The binder, an antibody Fv, covers a patch of strands and the neighboring helices and loops on large ribosomal subunit protein bL17 from Ureaplasma parvum serovar 3. All structures and binding effects described here are computed, not measured.

Target sequence: MSYINKPGKTRAWRKMVSRQQVSDVISHGSIVTTKTKAKESQRHVDHLITLAKKNTLASRRAAAAILLGTNQHSADDLLRKLFNELGPKYANRAGGYTRVIKLGNRPGDNTEEAVLQLV

Starting design: VH: QVQLVQSGAEVKKPGASVKVSCKGSGYKFKHYFIHWVRQAPGQRLEWIGEILGYGRYEKYNQKFKGRVTLTVDISASTAYMELSSLRSEDTAVYYCARPQYGRAFGIWGQGTLVTVSS VL: DVVMTQSPLSLPVTPGEPASISCRSSQSLVDSNGPSNLNWYLQKPGQSPQLLIYGVSLRASGVPDRFSGSGSGTDFTLKISRVEAEDVGVYYCMQDSFSPPTFGQGTKVEIK

A model of the two together, with the target as the first chain:
């Protein structure tokens, strides 16, 4: 199937997928995904934790605009988890809230996989 | 509700092997590590190793490397710990556990007593 | 391996009184590349361990606020402000800042 994506639609769609992956990490603590998506989502998870550490009305609103519901938690539940649990956990760190663990390529395909997890 | 349910108690002779299972439910098994921890009678808890529910990544406490093998069956949402060349000092309750708050073990199986006696 | 040393190993308490358990690591947890992953577990008689405190001072869901954790570096403390009968069991600290994760010897809390 040959398909050429429009740049603007590709960026918006990838942002929505990234929001869901980021929300899944906050909800579950880890996900298995492609290495590329893990590295992209890592920046967004680190950003969310930085917002949680600020813990202002503005930072809560900014985080609420990013988080989506998961099958385990509503978006409100995730917002509470982020600010009440993760922000305090990392209060004394200036970054490095997640790690990417490389899993290598799947047999029969070239896609490199990884775990993105909270440290 | 998130649960880990382990296989039943085992009695083994020295030199045998044991394979303990840990079935996860109520969550996406492949996305989480399963950790294994044991507790000999009257002793502290001891970490054995971890395996990703997706497989393809295991890490072992060096103390057990060579005698322990961790595996998963993704379709059954089940992790396995096999300990070989059993000795009497391997008599312990073996637990599986899952991370909850980052790396902390928030979810535990009920434990599996393995008794090694001559 | 990082050695975790708990004190006391046995702690008889009167209900309603405070209790304090110390945990000391052989290596500063501040020196790890990650957060100070110091956790506390309670193992009630005949049960699996249950998480009380993670990240030095944060209570797991459902844990009463009479439990508090504190500390930094090599010295950590779990306090129970008013011990209740349901709090009996063995308390373990655990570090996961350095591999492998390691546990303290346990502190048996019992009603006297």
């Amino acid at each position: 199937m040959s398909y050429i994506n429009k740049p603007g639609k590709t960026r918006a769609w990838r942002k929505m997928v990234s929001r869901q992956q980021v929300s899944d990490v906050i909800s579950h603590g880890s996900i298995v995904t492609t290495k590329t998506k893990a590295k992209e989502s890592q920046r967004h998870v680190d950003h969310l934790i930085t917002l949680a550490k600020k813990n202002t009305l503005a930072s809560r609103r900014a985080a609420a605009a990013i988080l989506l519901g998961t099958n385990q938690h509503s978006a409100d539940d995730l917002l509470r988890k982020l600010f009440n649990e993760l922000g305090p956990k990392y209060a004394n760190r200036a970054g490095g809230y997640t790690r990417v663990i490389k899993l290598g390529n799947r047999p029969g395909d070239n896609t490199e996989e990884a775990v993105l997890q909270l440290v | 509700q998130v649960q880990l349910v382990q296989s039943g108690a085992e009695v083994k002779k020295p030199g045998a092997s044991v394979k303990v299972s840990c079935k996860g439910s109520g969550y996406k098994f492949k996305h989480y590590f399963i950790h294994w921890v044991r507790q000999a009678p009257g002793q502290r808890l001891e970490w054995i190793g971890e395996i990703l529910g997706y497989g393809r990544y295991e890490k072992y406490n060096q103390k057990f490397k060579g005698r322990v093998t961790l595996t998963v069956d993704i379709s059954a949402s089940t992790a396995y710990m096999e300990l070989s060349s059993l000795r009497s000092e391997d008599t312990a309750v073996y637990y599986c556990a899952r991370p909850q708050y980052g790396r902390a073990f928030g979810i535990w199986g009920q434990g599996t007593l393995v008794t090694v006696s001559s | 391996d990082v050695v975790m040393t708990q004190s006391p190993l046995s702690l008889p308490v009167t209900p309603g009184e405070p209790a304090s358990i110390s945990c000391r690591s052989s290596q500063s947890l501040v020196d790890s590349n990650g957060p100070s992953n110091l956790n506390w577990y309670l193992q009630k008689p005949g049960q699996s361990p249950q998480l009380l405190i993670y990240g030095v001072s944060l209570r797991a869901s459902g844990v009463p606020d009479r439990f508090s954790g504190s500390g930094s570096g090599t010295d950590f403390t779990l306090k129970i402000s008013r011990v209740e009968a349901e709090d009996v069991g063995v308390y373990y600290c655990m570090q996961d800042s350095f591999s492998p994760p390691t546990f303290g010897q346990g502190t048996k809390v019992e009603i006297k």

Heavy- and light-chain residues carry the prefixes H: and L:, and target residues have none. Numbering is sequential along each chain and follows no antibody scheme. Each variant is built on and compared with the template, the best design so far.

In H:K28->I/L:L38->V, the original lysine only grazes N71 and the leucine has no stable target contact. The variant ranks worse. The isoleucine brushes H28 and N71, the valine stays out of contact, and L:G34 loses its backbone hydrogen bond to R93. The contacts do not show which mutation is responsible.

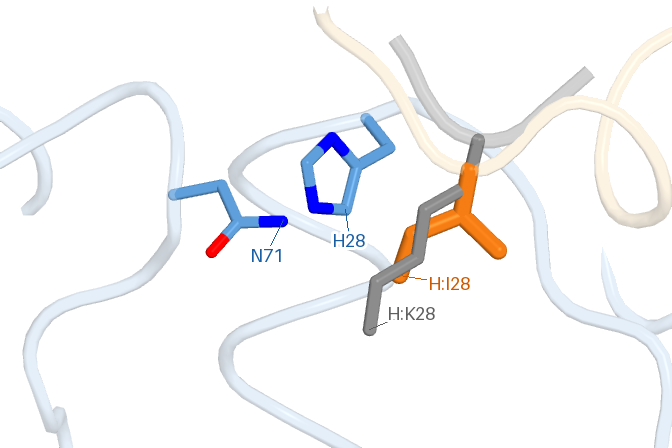
H:K28->I near H28 and N71, with the old side chain gray, the new one orange and target residues blue. In every panel, a dashed line is a polar contact in that particular model; the description keeps to bonds found in a majority of the models.

H:Y32->L/L:P35->Y replaces a tyrosine that hydrogen-bonds to H28 and a proline resting against Y90 and V119. Predicted binding is about the same, and the template is kept. The leucine lies against H28 and S30 without hydrogen bonds, while the new tyrosine contacts Y90 and bonds to R93, so gains and losses may cancel.

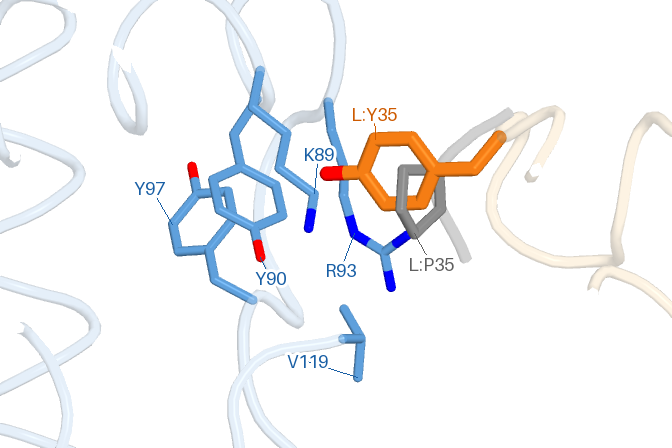
L:P35->Y with Y90, R93 and V119.

H:R56->L/L:P35->D changes the same proline and an arginine that forms a salt bridge with E113 and hydrogen bonds to the backbone of L103, G104 and N105. The pair is predicted to weaken binding greatly. No reliable pose emerges. Leucine cannot supply those polar contacts, a plausible cause, although the aspartate may contribute.

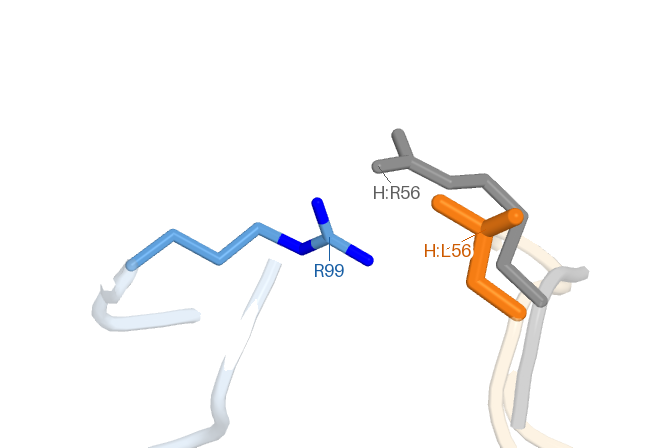
H:R56->L near R99, with the old binder overlaid on the new pose.

In H:F33->S/H:G102->I, the phenylalanine initially skims I101, V115 and Q117, and the glycine skims K89. The ranking hardly moves, so neither mutation is retained. The isoleucine packs against K89, L118 and V119, but the serine makes no lasting contact and H:H31 loses its hold on I31 and V32, perhaps offsetting the gain.

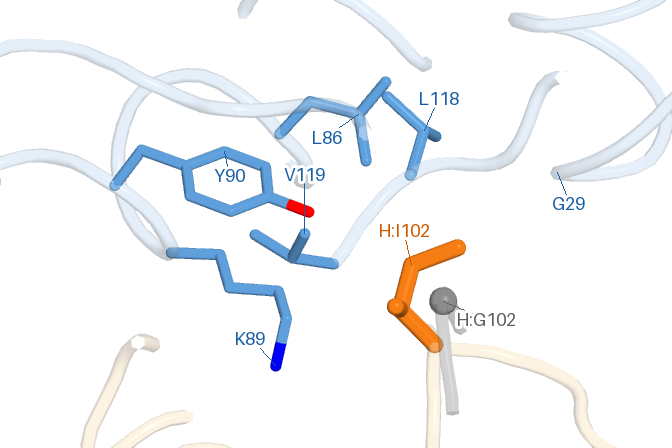
H:G102->I among K89, L118 and V119.

H:F33->V/H:R56->Q alters that lightly engaged phenylalanine and the arginine paired with E113. Predicted binding is far weaker, and the complex cannot be modelled with confidence. Because serine is tolerated at H:33 in the preceding pair, loss of the arginine's charge and reach is the likelier cause.

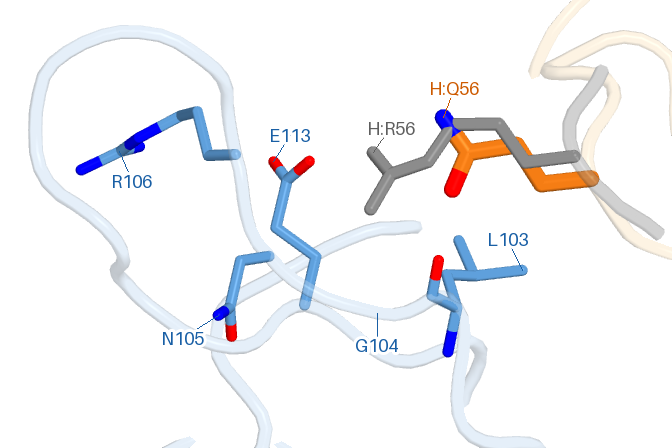
H:R56->Q beside L103, G104, N105, R106 and E113.

L:N33->Y/L:P35->G exchanges an asparagine with no persistent contact and the proline on Y90 and V119. This variant ranks slightly better and becomes the template. The tyrosine lies along R93, G95 and G96, its backbone bonds to that of A94, and L:D31 gains a salt bridge with R93. A glycine-rich target loop probably suits a flat ring, while the lost proline packing and L:G34 hydrogen bond may limit the benefit.

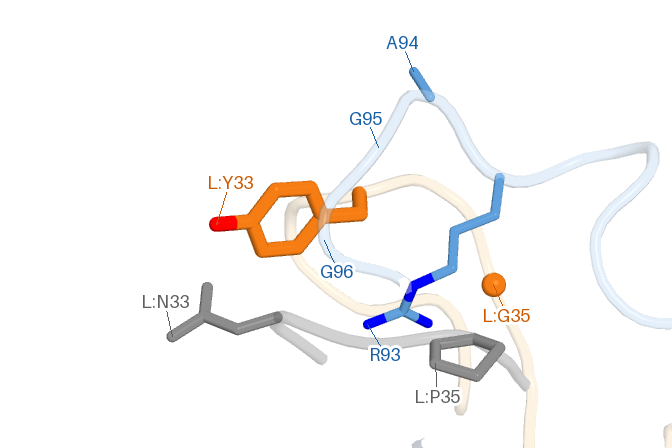
L:N33->Y/L:P35->G with R93, A94, G95 and G96, the old binder overlaid on the new pose.

H:L52->Y/L:L58->V replaces two leucines, the first touching V32, L103 and V115, the second P88 and K89. The combination is computed to be favorable and is carried forward. The tyrosine retains V32 and V115, and the valine retains P88. New hydrogen bonds link L:N37 to K89 and L:Y54 to the E85 backbone, so part of the gain may be indirect.

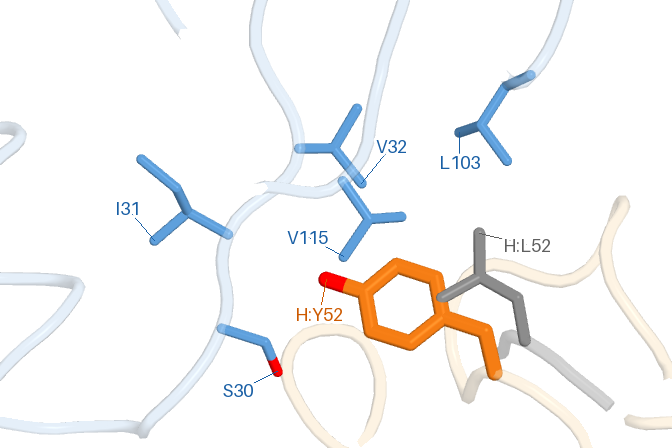
H:L52->Y with V32, L103 and V115.

H:Y52->L/H:R103->G reverts the tyrosine on V32 and V115 and removes an arginine that touches V119 close to the like-charged R99. It ranks worse. The leucine regains L103, but the glycine has no stable contact and H:Y101 loses its packing on E85. Any relief of charge repulsion is apparently outweighed, through either mutation or both.

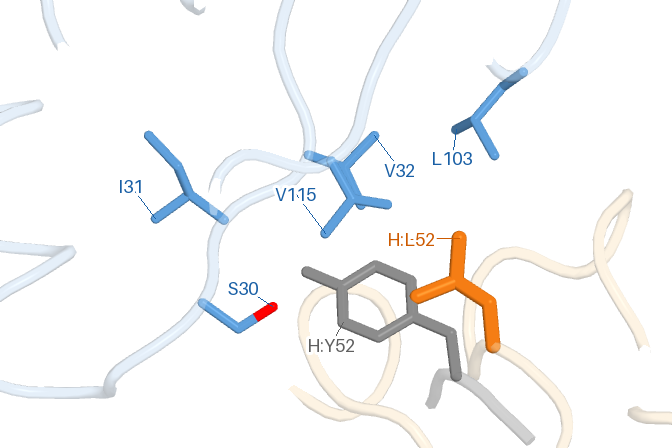
H:Y52->L with V32, L103 and V115.

In H:K28->L/H:Y54->F, the lysine rests on N71, and the tyrosine covers V32 and L103 while hydrogen-bonding to E113. Predicted binding is weaker. The leucine keeps N71 and adds a backbone bond to Q72, whereas the phenylalanine keeps only V32. The missing hydroxyl is a likely reason, though both variants that replace H:K28 lose ground.

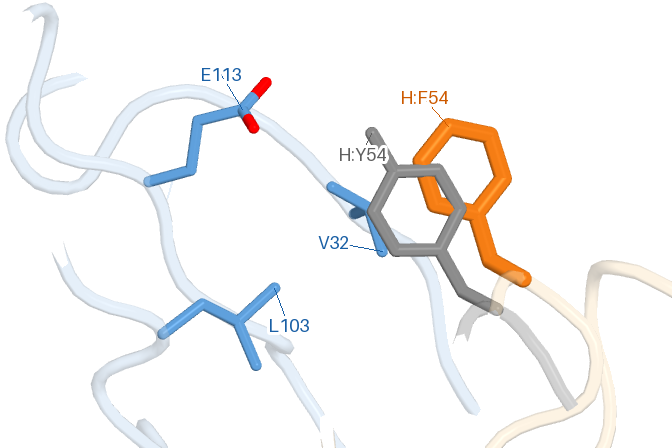
H:Y54->F beside V32, L103 and E113.

L:D31->W/L:G35->W substitutes the aspartate paired with R93 and a glycine that just reaches N92 and R93. The result is computed to be highly unfavorable. No dependable pose is found. Tryptophan cannot form the salt bridge, and two large rings may crowd this light-chain loop.

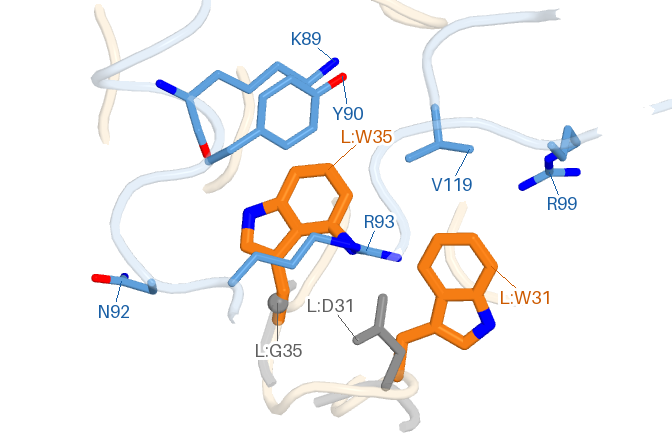
L:D31->W/L:G35->W near Y90, N92 and R93.

H:F33->Y/H:Y52->H changes a phenylalanine now packed against I101 and Q117, together with the tyrosine on V32 and V115. The variant ranks far worse, and its binding mode is uncertain. Both mutations add polarity where the target presents aliphatic side chains, which may explain the drop.

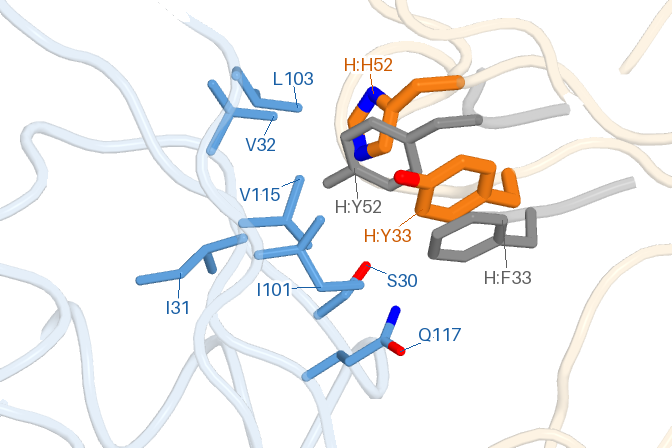
H:F33->Y/H:Y52->H with V32, I101, V115 and Q117.

H:E50->D/H:R103->W involves two residues near R99: a glutamate that grazes it and the arginine that also contacts V119. These mutations are predicted to weaken binding sharply. The aspartate has no steady partner, the tryptophan only brushes R99, and the bond from L:N37 to K89 disappears. Packing among the antibody's loops may be disturbed, but the direct contacts explain little.

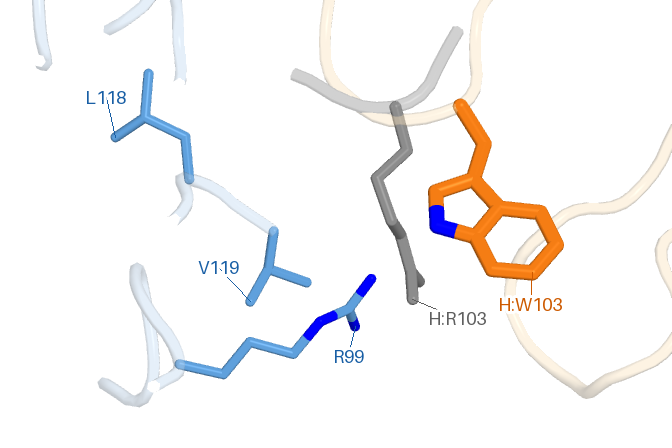
H:R103->W near R99, L118 and V119.

In H:Q100->H/L:S99->D, neither original residue has a stable target contact. Predicted binding is far stronger, and the variant becomes the template. The histidine hydrogen-bonds to E85, H:H31 recovers I31 and V32, and H:R103 no longer sits by R99 or V119. The aspartate stays off the target, though its charge could help position nearby loops. The E85 bond is the most direct explanation, but neither mutation is tested alone.

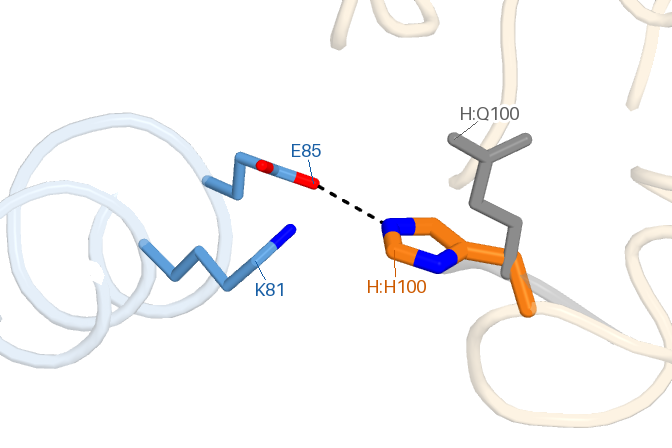
H:Q100->H with K81 and E85.

H:Y52->H/H:H100->Q replaces the tyrosine on V32 and V115, now also bonded to the V32 backbone, and the histidine bonded to E85. It ranks far worse. H:H52 bonds to S30 and keeps V115 but gives up V32, as do H:K30 and H:H31, and the glutamine does not hold E85. Losses at both sites probably contribute.

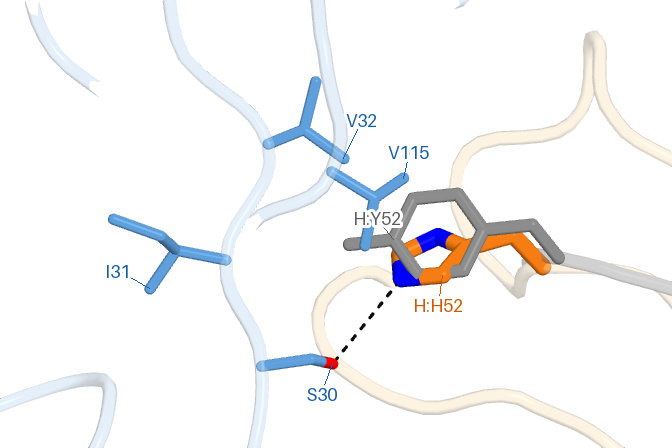
H:Y52->H with S30, I31, V32 and V115.

The best design overall carries H:L52->Y/H:Q100->H/L:N33->Y/L:P35->G/L:L58->V/L:S99->D. It ranks far better than the start, and its interface is predicted with confidence.

Final design: VH: QVQLVQSGAEVKKPGASVKVSCKGSGYKFKHYFIHWVRQAPGQRLEWIGEIYGYGRYEKYNQKFKGRVTLTVDISASTAYMELSSLRSEDTAVYYCARPHYGRAFGIWGQGTLVTVSS VL: DVVMTQSPLSLPVTPGEPASISCRSSQSLVDSYGGSNLNWYLQKPGQSPQLLIYGVSVRASGVPDRFSGSGSGTDFTLKISRVEAEDVGVYYCMQDSFDPPTFGQGTKVEIK

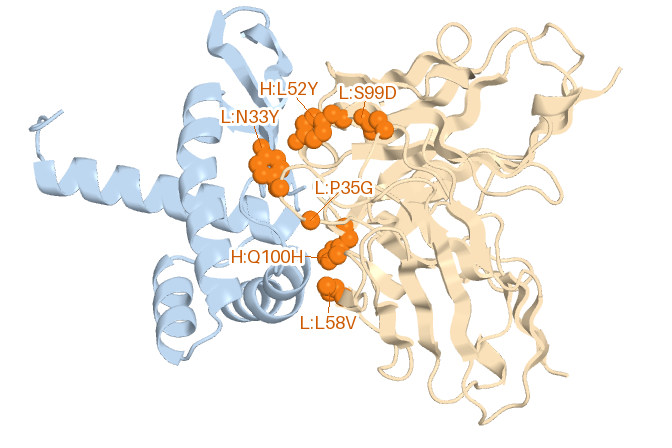
The final complex, with the target pale blue, the binder pale orange and side chains that differ from the start as orange spheres.

Because every variant pairs two mutations, preferences at single positions remain inferences. On the target's strands, the predictions favor aromatic side chains over V32, I101, L103 and V115, supplied by H:Y52, H:Y54 and H:Y57, with H:H31 alongside. They also favor polar partners for E113, namely the charge of H:R56 and the hydroxyl of H:Y54. On the helical side, the preferred arrangement has a histidine at H:100 bonding to E85, H:Y101 packed beside it, and L:N37 bonding to K89. The loop around R93 is best served by an acidic L:31 and a tyrosine at L:33, accompanied by glycine at L:35.

The predictions disfavor variants with a neutral residue at H:56, histidine at H:52, phenylalanine at H:54, or tryptophans at both L:31 and L:35. Those with an aliphatic residue at H:28, or glycine or tryptophan at H:103, also rank worse, for less evident reasons. Added hydrophobic packing, as at H:102, brings no predicted gain when contacts on the strands are lost with it.